Interviewer: The target is a DUF3459 domain-containing protein from Bradyrhizobium sp. STM 3843, possibly just one domain of it: MLNLYRELIALRRRTPCLTSGDYIPLRARNDLLTYLRVLGRDELVIVLNLVNEPRRWECEGPATCLLSTDRHQQRHALNGPVQLQANEGLIVARRHTSG

The starting design is a 92-residue minibinder: QSPAEILAALANLVQAERDENGNPVIDLFAEPESEDRIIFTFENPDGGIEVVVFDRDADGNFVATPVPADALEEYAARARREMRRMRERLAQ

Here is the predicted structure of the unmutated complex.
């Protein structure tokens, strides 16, 4: 089993938005494929870079990176432009007002 | 692991669950058929199946490619089998 799978299972178990949140359908823009999961004020954005080159993703507002598939990246607080590496995937948490 | 496997894993994690009332939470399954191919299967609420295949070109970009009609049934059956396996692993 991949270490990534272990991390994803653990994240899902501690993240109600991933188990009970509403699904906002896939969108493709700038070679990025994104989804959202929404539960109350909690928003999770899943971003997939389908190309083998860096791509810029605009993170709207302050957010926390819960997981990056690129083990060389140490992404914590995000706000504004994020440069995803080639074929990188992110799970990003955003909260509105009283997070 | 390959980019195909990594990207599919993220796509499936957030798309693999139904709530206890059966409300649709999942309408997408991604399968890394090889290091160079990801198969996305969309399941409509009425049970209809749509399949999109992405092949990795020589530059490493995943690009949508046409799916032969006779392959759709096999991809859908395989997607349902893999989703069952995933649910069993996550339930443990």
């Amino acid at each position: 089993m991949l270490n990534l799978y272990r991390e994803l299972i653990a994240l899902r178990r501690r993240t109600p938005c991933l188990t009970s949140g509403d699904y906002i359908p896939l969108r493709a823009r700038n070679d990025l494929l994104t989804y959202l999961r929404v539960l109350g004020r909690d928003e999770l954005v899943i971003v997939l870079n389908l190309v083998n080159e860096p791509r810029r993703w605009e993170c709207e507002g302050p957010a926390t990176c819960l997981l990056s598939t690129d083990r060389h990246q140490q992404r914590h607080a995000l706000n504004g432009p994020v440069q995803l590496q080639a074929n990188e995937g992110l799970i990003v948490a955003r909260r509105h007002t009283s997070g | 692991q390959s980019p195909a496997e990594i990207l599919a894993a993220l796509a499936n994690l957030v798309q693999a669950e139904r709530d206890e009332n059966g409300n649709p939470v999942i309408d997408l399954f991604a399968e890394p058929e090889s290091e160079d191919r990801i198969i996305f299967t969309f399941e409509n609420p009425d049970g209809g199946i749509e399949v999109v295949v992405f092949d990795r070109d020589a530059d490493g970009n995943f690009v949508a490619t046409p799916v032969p009609a006779d392959a759709l049934e096999e991809y859908a059956a395989r997607a349902r089998r893999e989703m069952r396996r995933m649910r069993e692993r996550l339930a443990q």

How does it sit on the target?

Designer: The prediction can't place it reliably. All structures and binding effects here are a model's computed guesses, not measurements.

Interviewer: Take Phe42Thr, in the binder's second strand, where the phenylalanine has no known partners. Any predicted binding penalty?

Designer: None, and no bonus either. Trading the ring for a small polar group leaves the binder just as hard to place, so we learn little about this position. The start remains the current lead.

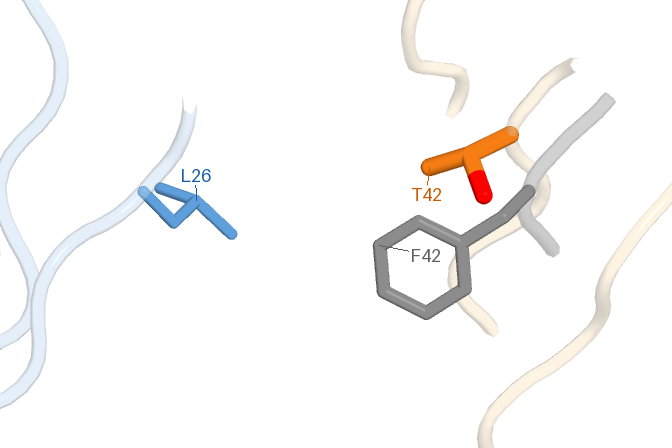
Phe42Thr with target Leu26; in the close-ups, the old side chain is gray, the new one orange and target residues blue. Dashes in these pictures mark polar contacts in a single prediction; the text follows the consensus of the predictions, so the two can differ.

Interviewer: Leu7, in the binder's first helix, also has no assignable contacts. Is Leu7Tyr something I'd regret ordering?

Designer: Not really; predicted binding is about the same. Tyrosine adds a ring and a hydroxyl, but no dependable arrangement emerges, and leucine stays.

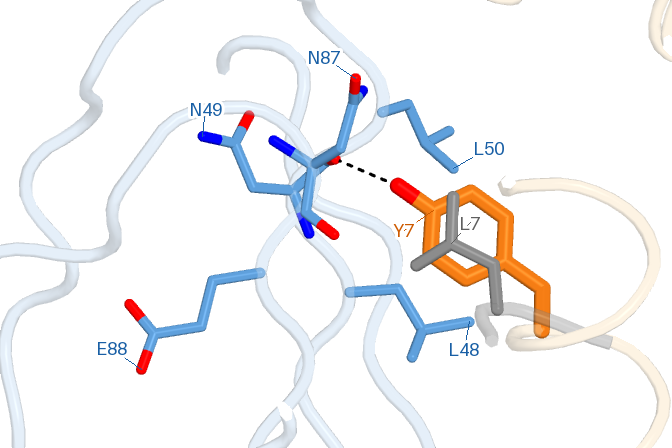
Leu7Tyr with target Leu48, Asn49, Leu50, Asn87 and Glu88.

Interviewer: Is Asn61Glu, in the binder's fourth strand, expected to enhance or reduce affinity? The asparagine's partners are unknown too.

Designer: It's expected to reduce it, so it's dropped. The swap adds length and negative charge, but with neither version reliably placed, contacts can't tell us why.

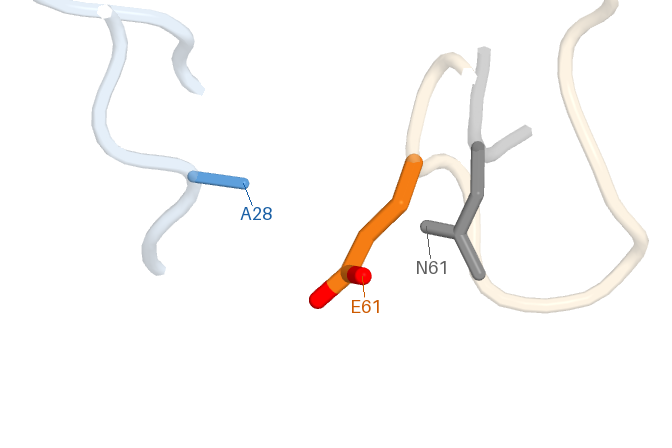
Asn61Glu with target Ala28, the old binder overlaid on the new pose.

Interviewer: What's the expected outcome of Val14Thr? That valine is in the binder's first helix, again without defined contacts.

Designer: Likely a large improvement, and this mutant becomes the current lead. The binder now settles into a definite position. Thr14 nestles against target Leu18, Ile46 and Ile91, hydrogen-bonds to target Tyr35, and makes a backbone hydrogen bond to target Arg37. Threonine is shaped much like valine, with a hydroxyl replacing one methyl. It probably suits a greasy pocket with a polar group at its edge.

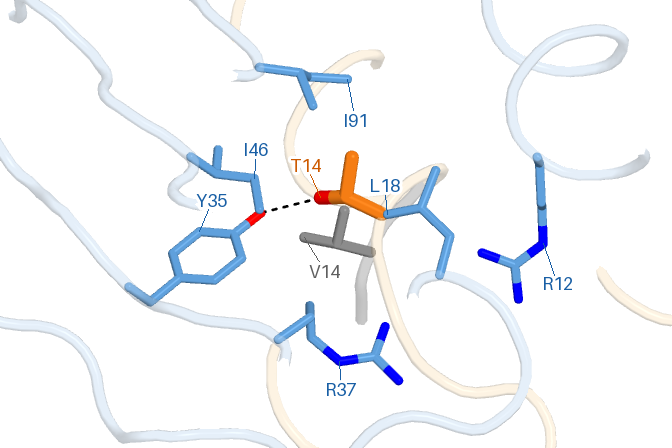
Val14Thr with target Arg12, Leu18, Tyr35, Arg37, Ile46 and Ile91.

Interviewer: In the binder loop that follows, Ala16 grazes target Arg12, Leu18, Thr19, Gly21 and Arg37. Does Ala16Phe carry a penalty?

Designer: Yes, a heavy predicted one, so alanine stays. The binder loses its defined placement altogether. My inference is that those light contacts mark a tight space with no room for a ring.

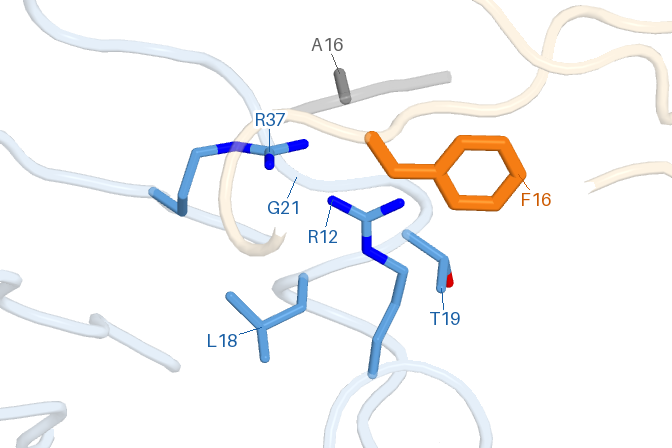
Ala16Phe with target Arg12, Leu18, Thr19, Gly21 and Arg37.

Interviewer: Leu28, in the binder's first strand, rests against target Tyr35. Would I regret ordering Leu28Arg?

Designer: Probably; modelled binding gets much worse, and we keep leucine. Arg28 lies against target Tyr23 instead. Binder Glu5, Ala9 and Thr14 gain contacts with target Met1, Tyr5 and Tyr35, respectively. But binder Ile6 leaves target Met1, binder Asp27 leaves target Tyr23, and binder Gln15 loses its hydrogen bond to target Tyr35. A long, charged side chain seems a poor replacement for leucine's hydrophobic fit.

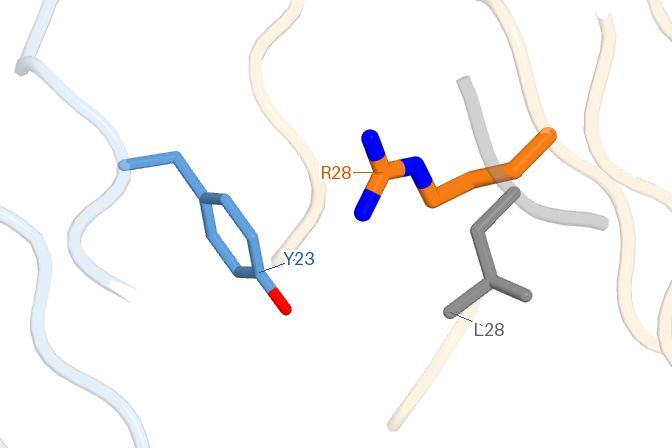
Leu28Arg with target Tyr23, the old binder overlaid on the new pose.

Interviewer: Binder loop residue Glu17 forms a salt bridge with target Arg12. Which way is Glu17Ile expected to move affinity?

Designer: Sharply down, so it isn't kept. Ile17 only brushes target Arg12 and Thr19, and binder Gln15 exchanges its hydrogen bond to target Tyr35 for a backbone one to target Arg37. Isoleucine can't pair with a positive charge, which likely explains much of the loss.

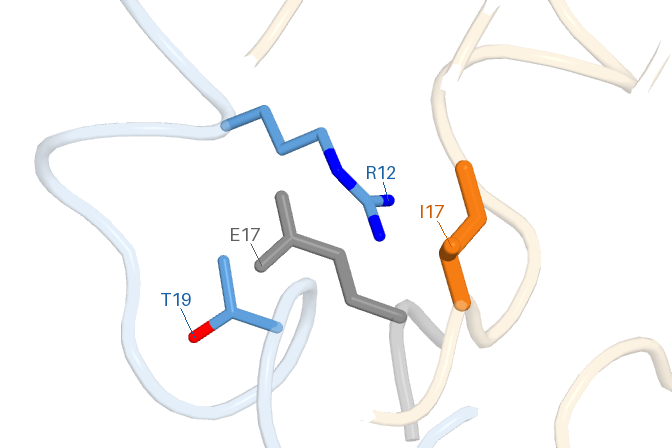
Glu17Ile with target Arg12 and Thr19.

Interviewer: Back to binder Ala16 and its light contacts around target Arg12 and Leu18. How does Ala16Leu compare with the current lead?

Designer: Binding is likely badly impaired, and the swap is discarded. Again the model can't settle on a placement. Leucine is smaller and more flexible than phenylalanine yet has the same effect, suggesting this position needs something very small.

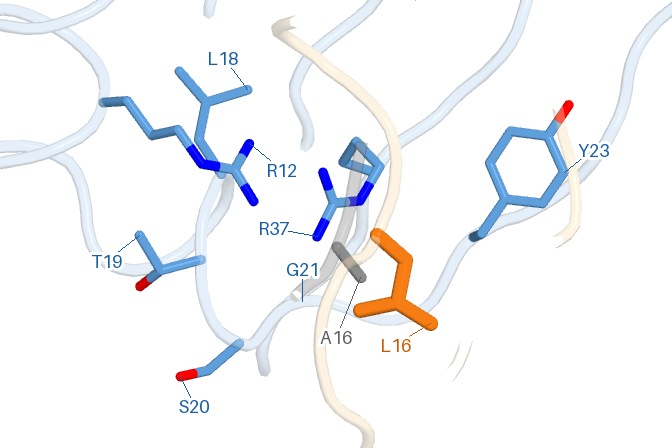
Ala16Leu with target Arg12, Leu18, Thr19, Ser20, Gly21, Tyr23 and Arg37.

Interviewer: Pro45, in a binder loop, has no consistent contact with the target. Any penalty from Pro45Glu?

Designer: None; it's a large predicted bonus. This mutant, which retains Thr14, is now the current lead. Glu45 leans on target Pro25 and forms a salt bridge with target Arg27, while binder Asp27 and Glu43 gain backbone hydrogen bonds to target Tyr23. The charge pair probably anchors this edge, and removing proline's rigid ring may help the nearby backbone adjust.

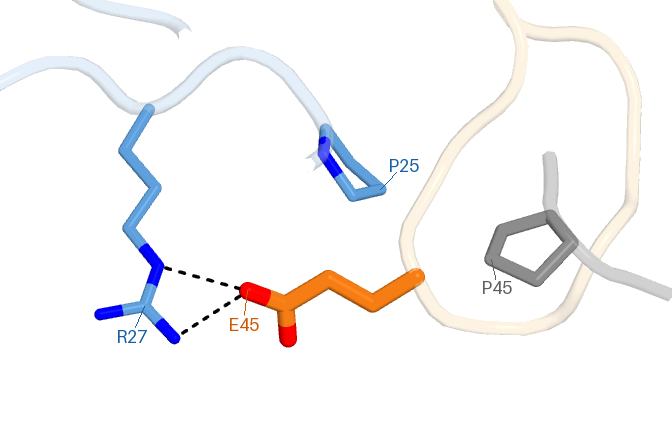
Pro45Glu with target Pro25 and Arg27, the old binder overlaid on the new pose.

Interviewer: Next door, at the end of the binder's second strand, Asn44 just skims target Pro25. Is Asn44Asp an order I'd regret?

Designer: Probably; predicted binding falls steeply, so asparagine stays. Asp44 makes no lasting contact. Binder Leu13 and Leu90 pick up target Ile9 and Arg12, respectively, but binder Glu43 loses its backbone bond to target Tyr23, and the Glu45 salt bridge to target Arg27 breaks. An extra negative charge between two glutamates may distort this stretch.

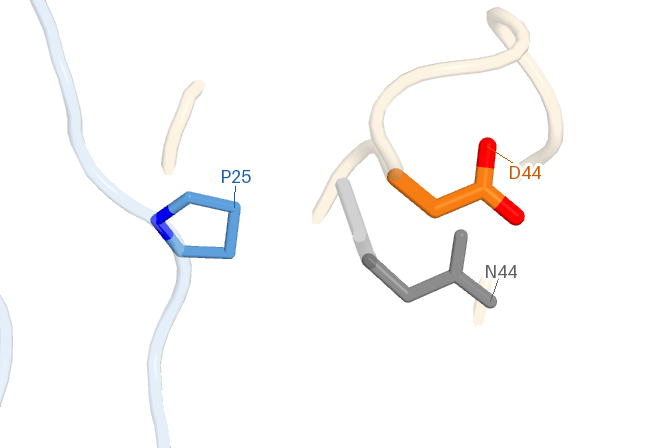
Asn44Asp with target Pro25.

Interviewer: Glu43, in that same strand, makes the backbone hydrogen bond to target Tyr23. Should Glu43Ser enhance or reduce affinity?

Designer: It's expected to do neither, so the current lead keeps glutamate. Ser43 makes the same bond. That fits an interaction through the main chain, for which side-chain length and charge matter little.

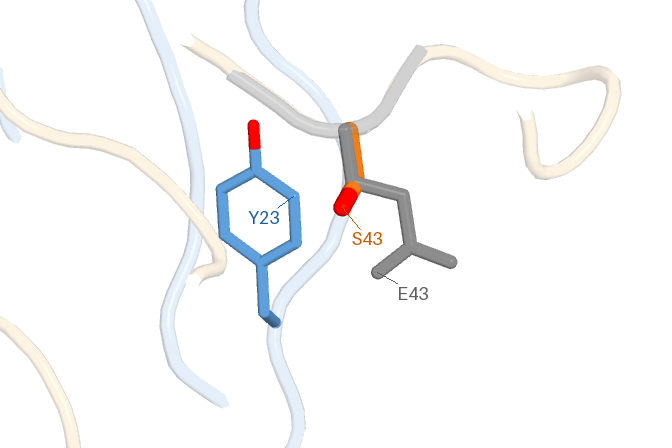
Glu43Ser with target Tyr23.

Interviewer: Binder Gln15, in the loop after the first helix, hydrogen-bonds to target Tyr35 and has a backbone bond to target Arg12. What's the forecast for Gln15Glu?

Designer: Likely weaker binding than the current lead, which stands. Glu15 loses both bonds and only glances off target Arg12. Glutamine's amide can donate hydrogen bonds, whereas charged glutamate only accepts them and is costlier to bury. Either could matter here, and a nearby arginine apparently doesn't compensate.

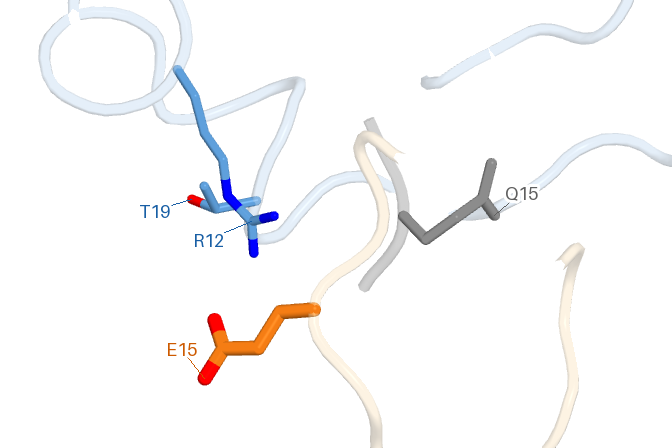
Gln15Glu with target Arg12 and Thr19, the old binder overlaid on the new pose.

Interviewer: Leu10, in the binder's first helix, sits among target Ile46, Leu48, Thr69, Gly89, Leu90 and Ile91. Is there a cost to Leu10Ala?

Designer: Yes, a severe one in the prediction, so leucine remains. Ala10 makes only faint contact with target Leu8, Tyr35, Leu48 and Thr69. The bond from binder Gln15 to target Tyr35 goes, as does the bridge from binder Glu45 to target Arg27. A methyl group presumably leaves this hydrophobic pocket underfilled, loosening the wider interface.

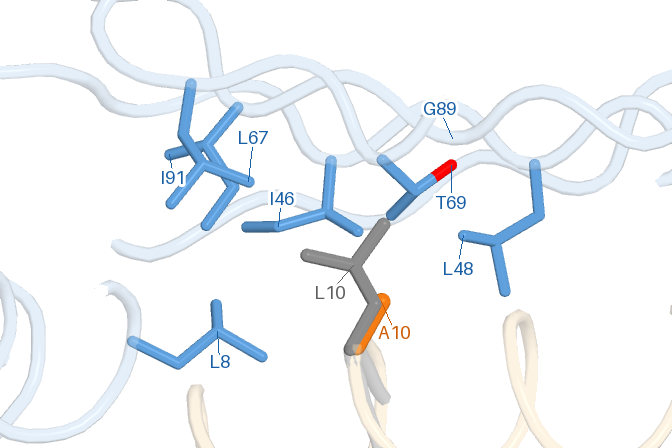
Leu10Ala with target Leu8, Ile46, Leu48, Leu67, Thr69, Gly89 and Ile91.

Interviewer: Phe40, in the binder's second strand, presses against target Leu33 and Leu48. Would I be sorry I ordered Phe40Arg?

Designer: Probably; computed binding is far worse, and the swap is set aside. The binder no longer docks in any reliable way. Those leucines offer nothing to offset a buried positive charge, so the patch likely needs a nonpolar partner.

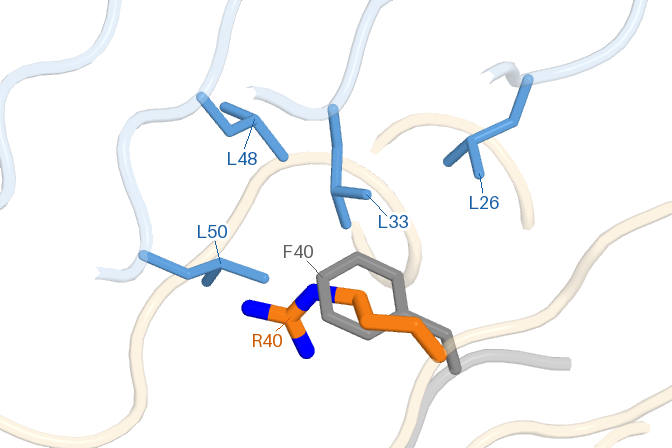
Phe40Arg with target Leu26, Leu33, Leu48 and Leu50, the mutant overlaid on the earlier design's pose.

Interviewer: In the current lead, binder Asn61 touches target Val51 and hydrogen-bonds to the backbone of target Asn52. On this background, is Asn61Glu expected to raise or lower affinity?

Designer: To lower it greatly, so asparagine stays again. Glu61 hardly reaches target Val51 and Arg55. Binder Asp59 loses its backbone bond to target Asn52, binder Gln15 its bond to target Tyr35, and binder Leu10 its contact with target Leu90. A short, neutral amide seems to suit this stretch of backbone better, consistent with the swap's earlier setback.

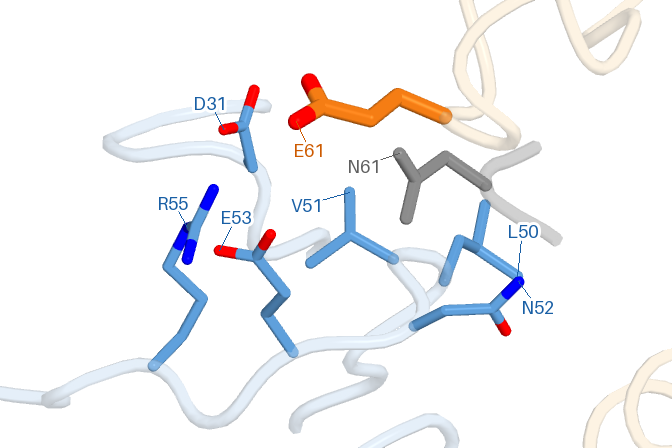
Asn61Glu with target Asp31, Leu50, Val51, Asn52, Glu53 and Arg55.

Interviewer: Met86, in the binder's second helix, has no regular partner on the target. Give me the expected outcome of Met86Glu.

Designer: Likely much poorer binding, so it's not carried forward. Glu86 has no regular partner either, and the contacts don't explain the drop. Methionine might support the binder's own fold, but that's speculation.

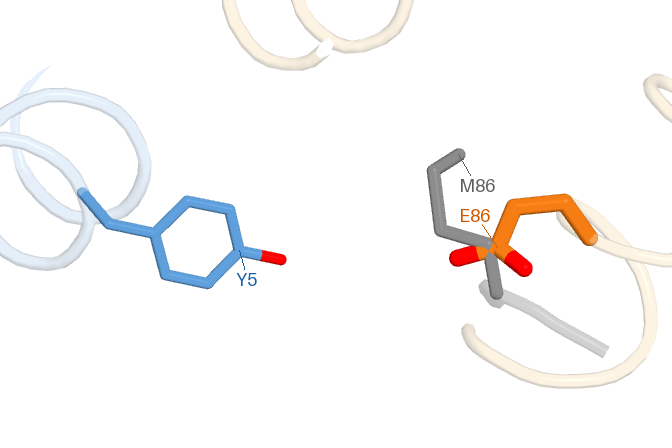
Met86Glu with target Tyr5.

Interviewer: Binder loop residue Asp27 lies against target Tyr23 and makes a backbone hydrogen bond to it. Any penalty from Asp27Ile?

Designer: Yes, a large predicted penalty, and aspartate is retained. Ile27 still touches target Tyr23, but the hydrogen bond is gone, as is the one from binder Gln15 to target Tyr35. Binder Leu13 and Glu17 gain packing with target Ile9 and Arg12, respectively, without making up for it. Branched isoleucine may favor a different loop shape, so even a backbone bond can depend on the side chain.

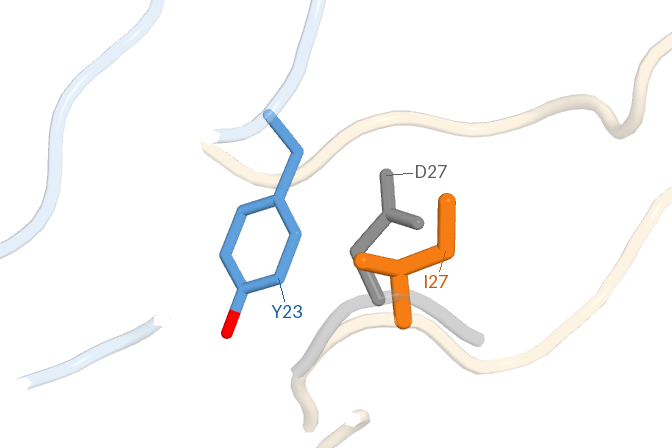
Asp27Ile with target Tyr23.

Interviewer: In the current lead, Phe42 of the binder's second strand rests on target Leu26. Would ordering Phe42Arg be a mistake?

Designer: Probably; modelled binding drops a long way, so phenylalanine stays. Arg42 merely grazes target Pro25. Binder Asp27 and Glu43 lose their backbone bonds to target Tyr23, and binder Glu45 its bridge to target Arg27. The ring likely steadies this whole edge. Threonine made no difference here earlier, but that design had no settled interface to disturb.

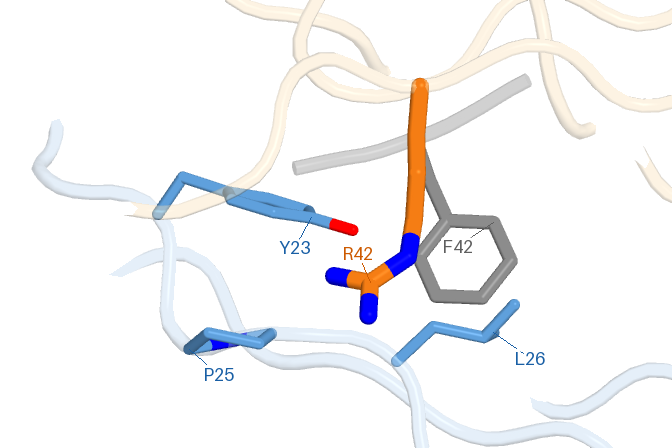
Phe42Arg with target Tyr23, Pro25 and Leu26.

Interviewer: Which design comes out best overall?

Designer: The one carrying Val14Thr + Pro45Glu, with a confidently modelled interface and far better predicted binding than the start: QSPAEILAALANLTQAERDENGNPVIDLFAEPESEDRIIFTFENEDGGIEVVVFDRDADGNFVATPVPADALEEYAARARREMRRMRERLAQ

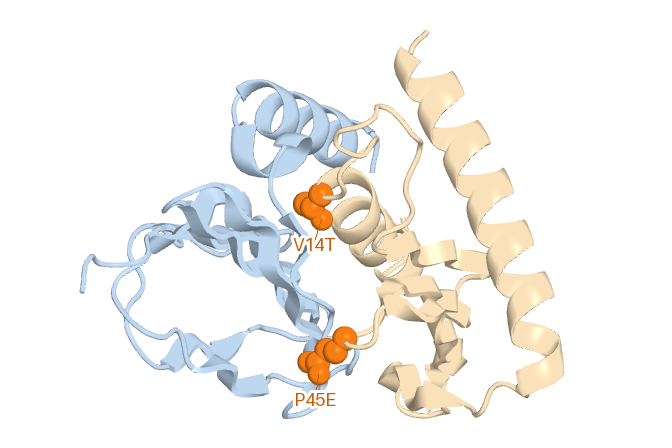
The final complex, with the target pale blue, the binder pale orange and the side chains that differ from the start as orange spheres.

Interviewer: So what does this target want from a binder?

Designer: The predictions favor a hydrophobic center with well-matched polar groups around it. On the binder's first helix, Leu10 fills the pocket around target Ile46, Leu48 and Ile91, while Thr14 combines a snug fit with a hydrogen bond to target Tyr35. From the strands, Leu28, Phe40 and Phe42 supply nonpolar cover for target Leu26, Leu33, Tyr35 and Leu48.

At the rim, they favor glutamates at binder positions 17 and 45, facing target Arg12 and Arg27. They prefer neutral amides at binder positions 15, 44 and 61, and aspartate at binder position 27, beside target Tyr23. Binder position 43 works through its backbone and accepts serine as readily as glutamate.

They argue against bulk at binder Ala16, shrinking binder Leu10, putting arginine on the hydrophobic strand positions, and turning those amides into acids. Binder Met86 is best left alone too, although it makes no consistent contact. Negative charge appears to pay where it forms a real salt bridge with a target arginine.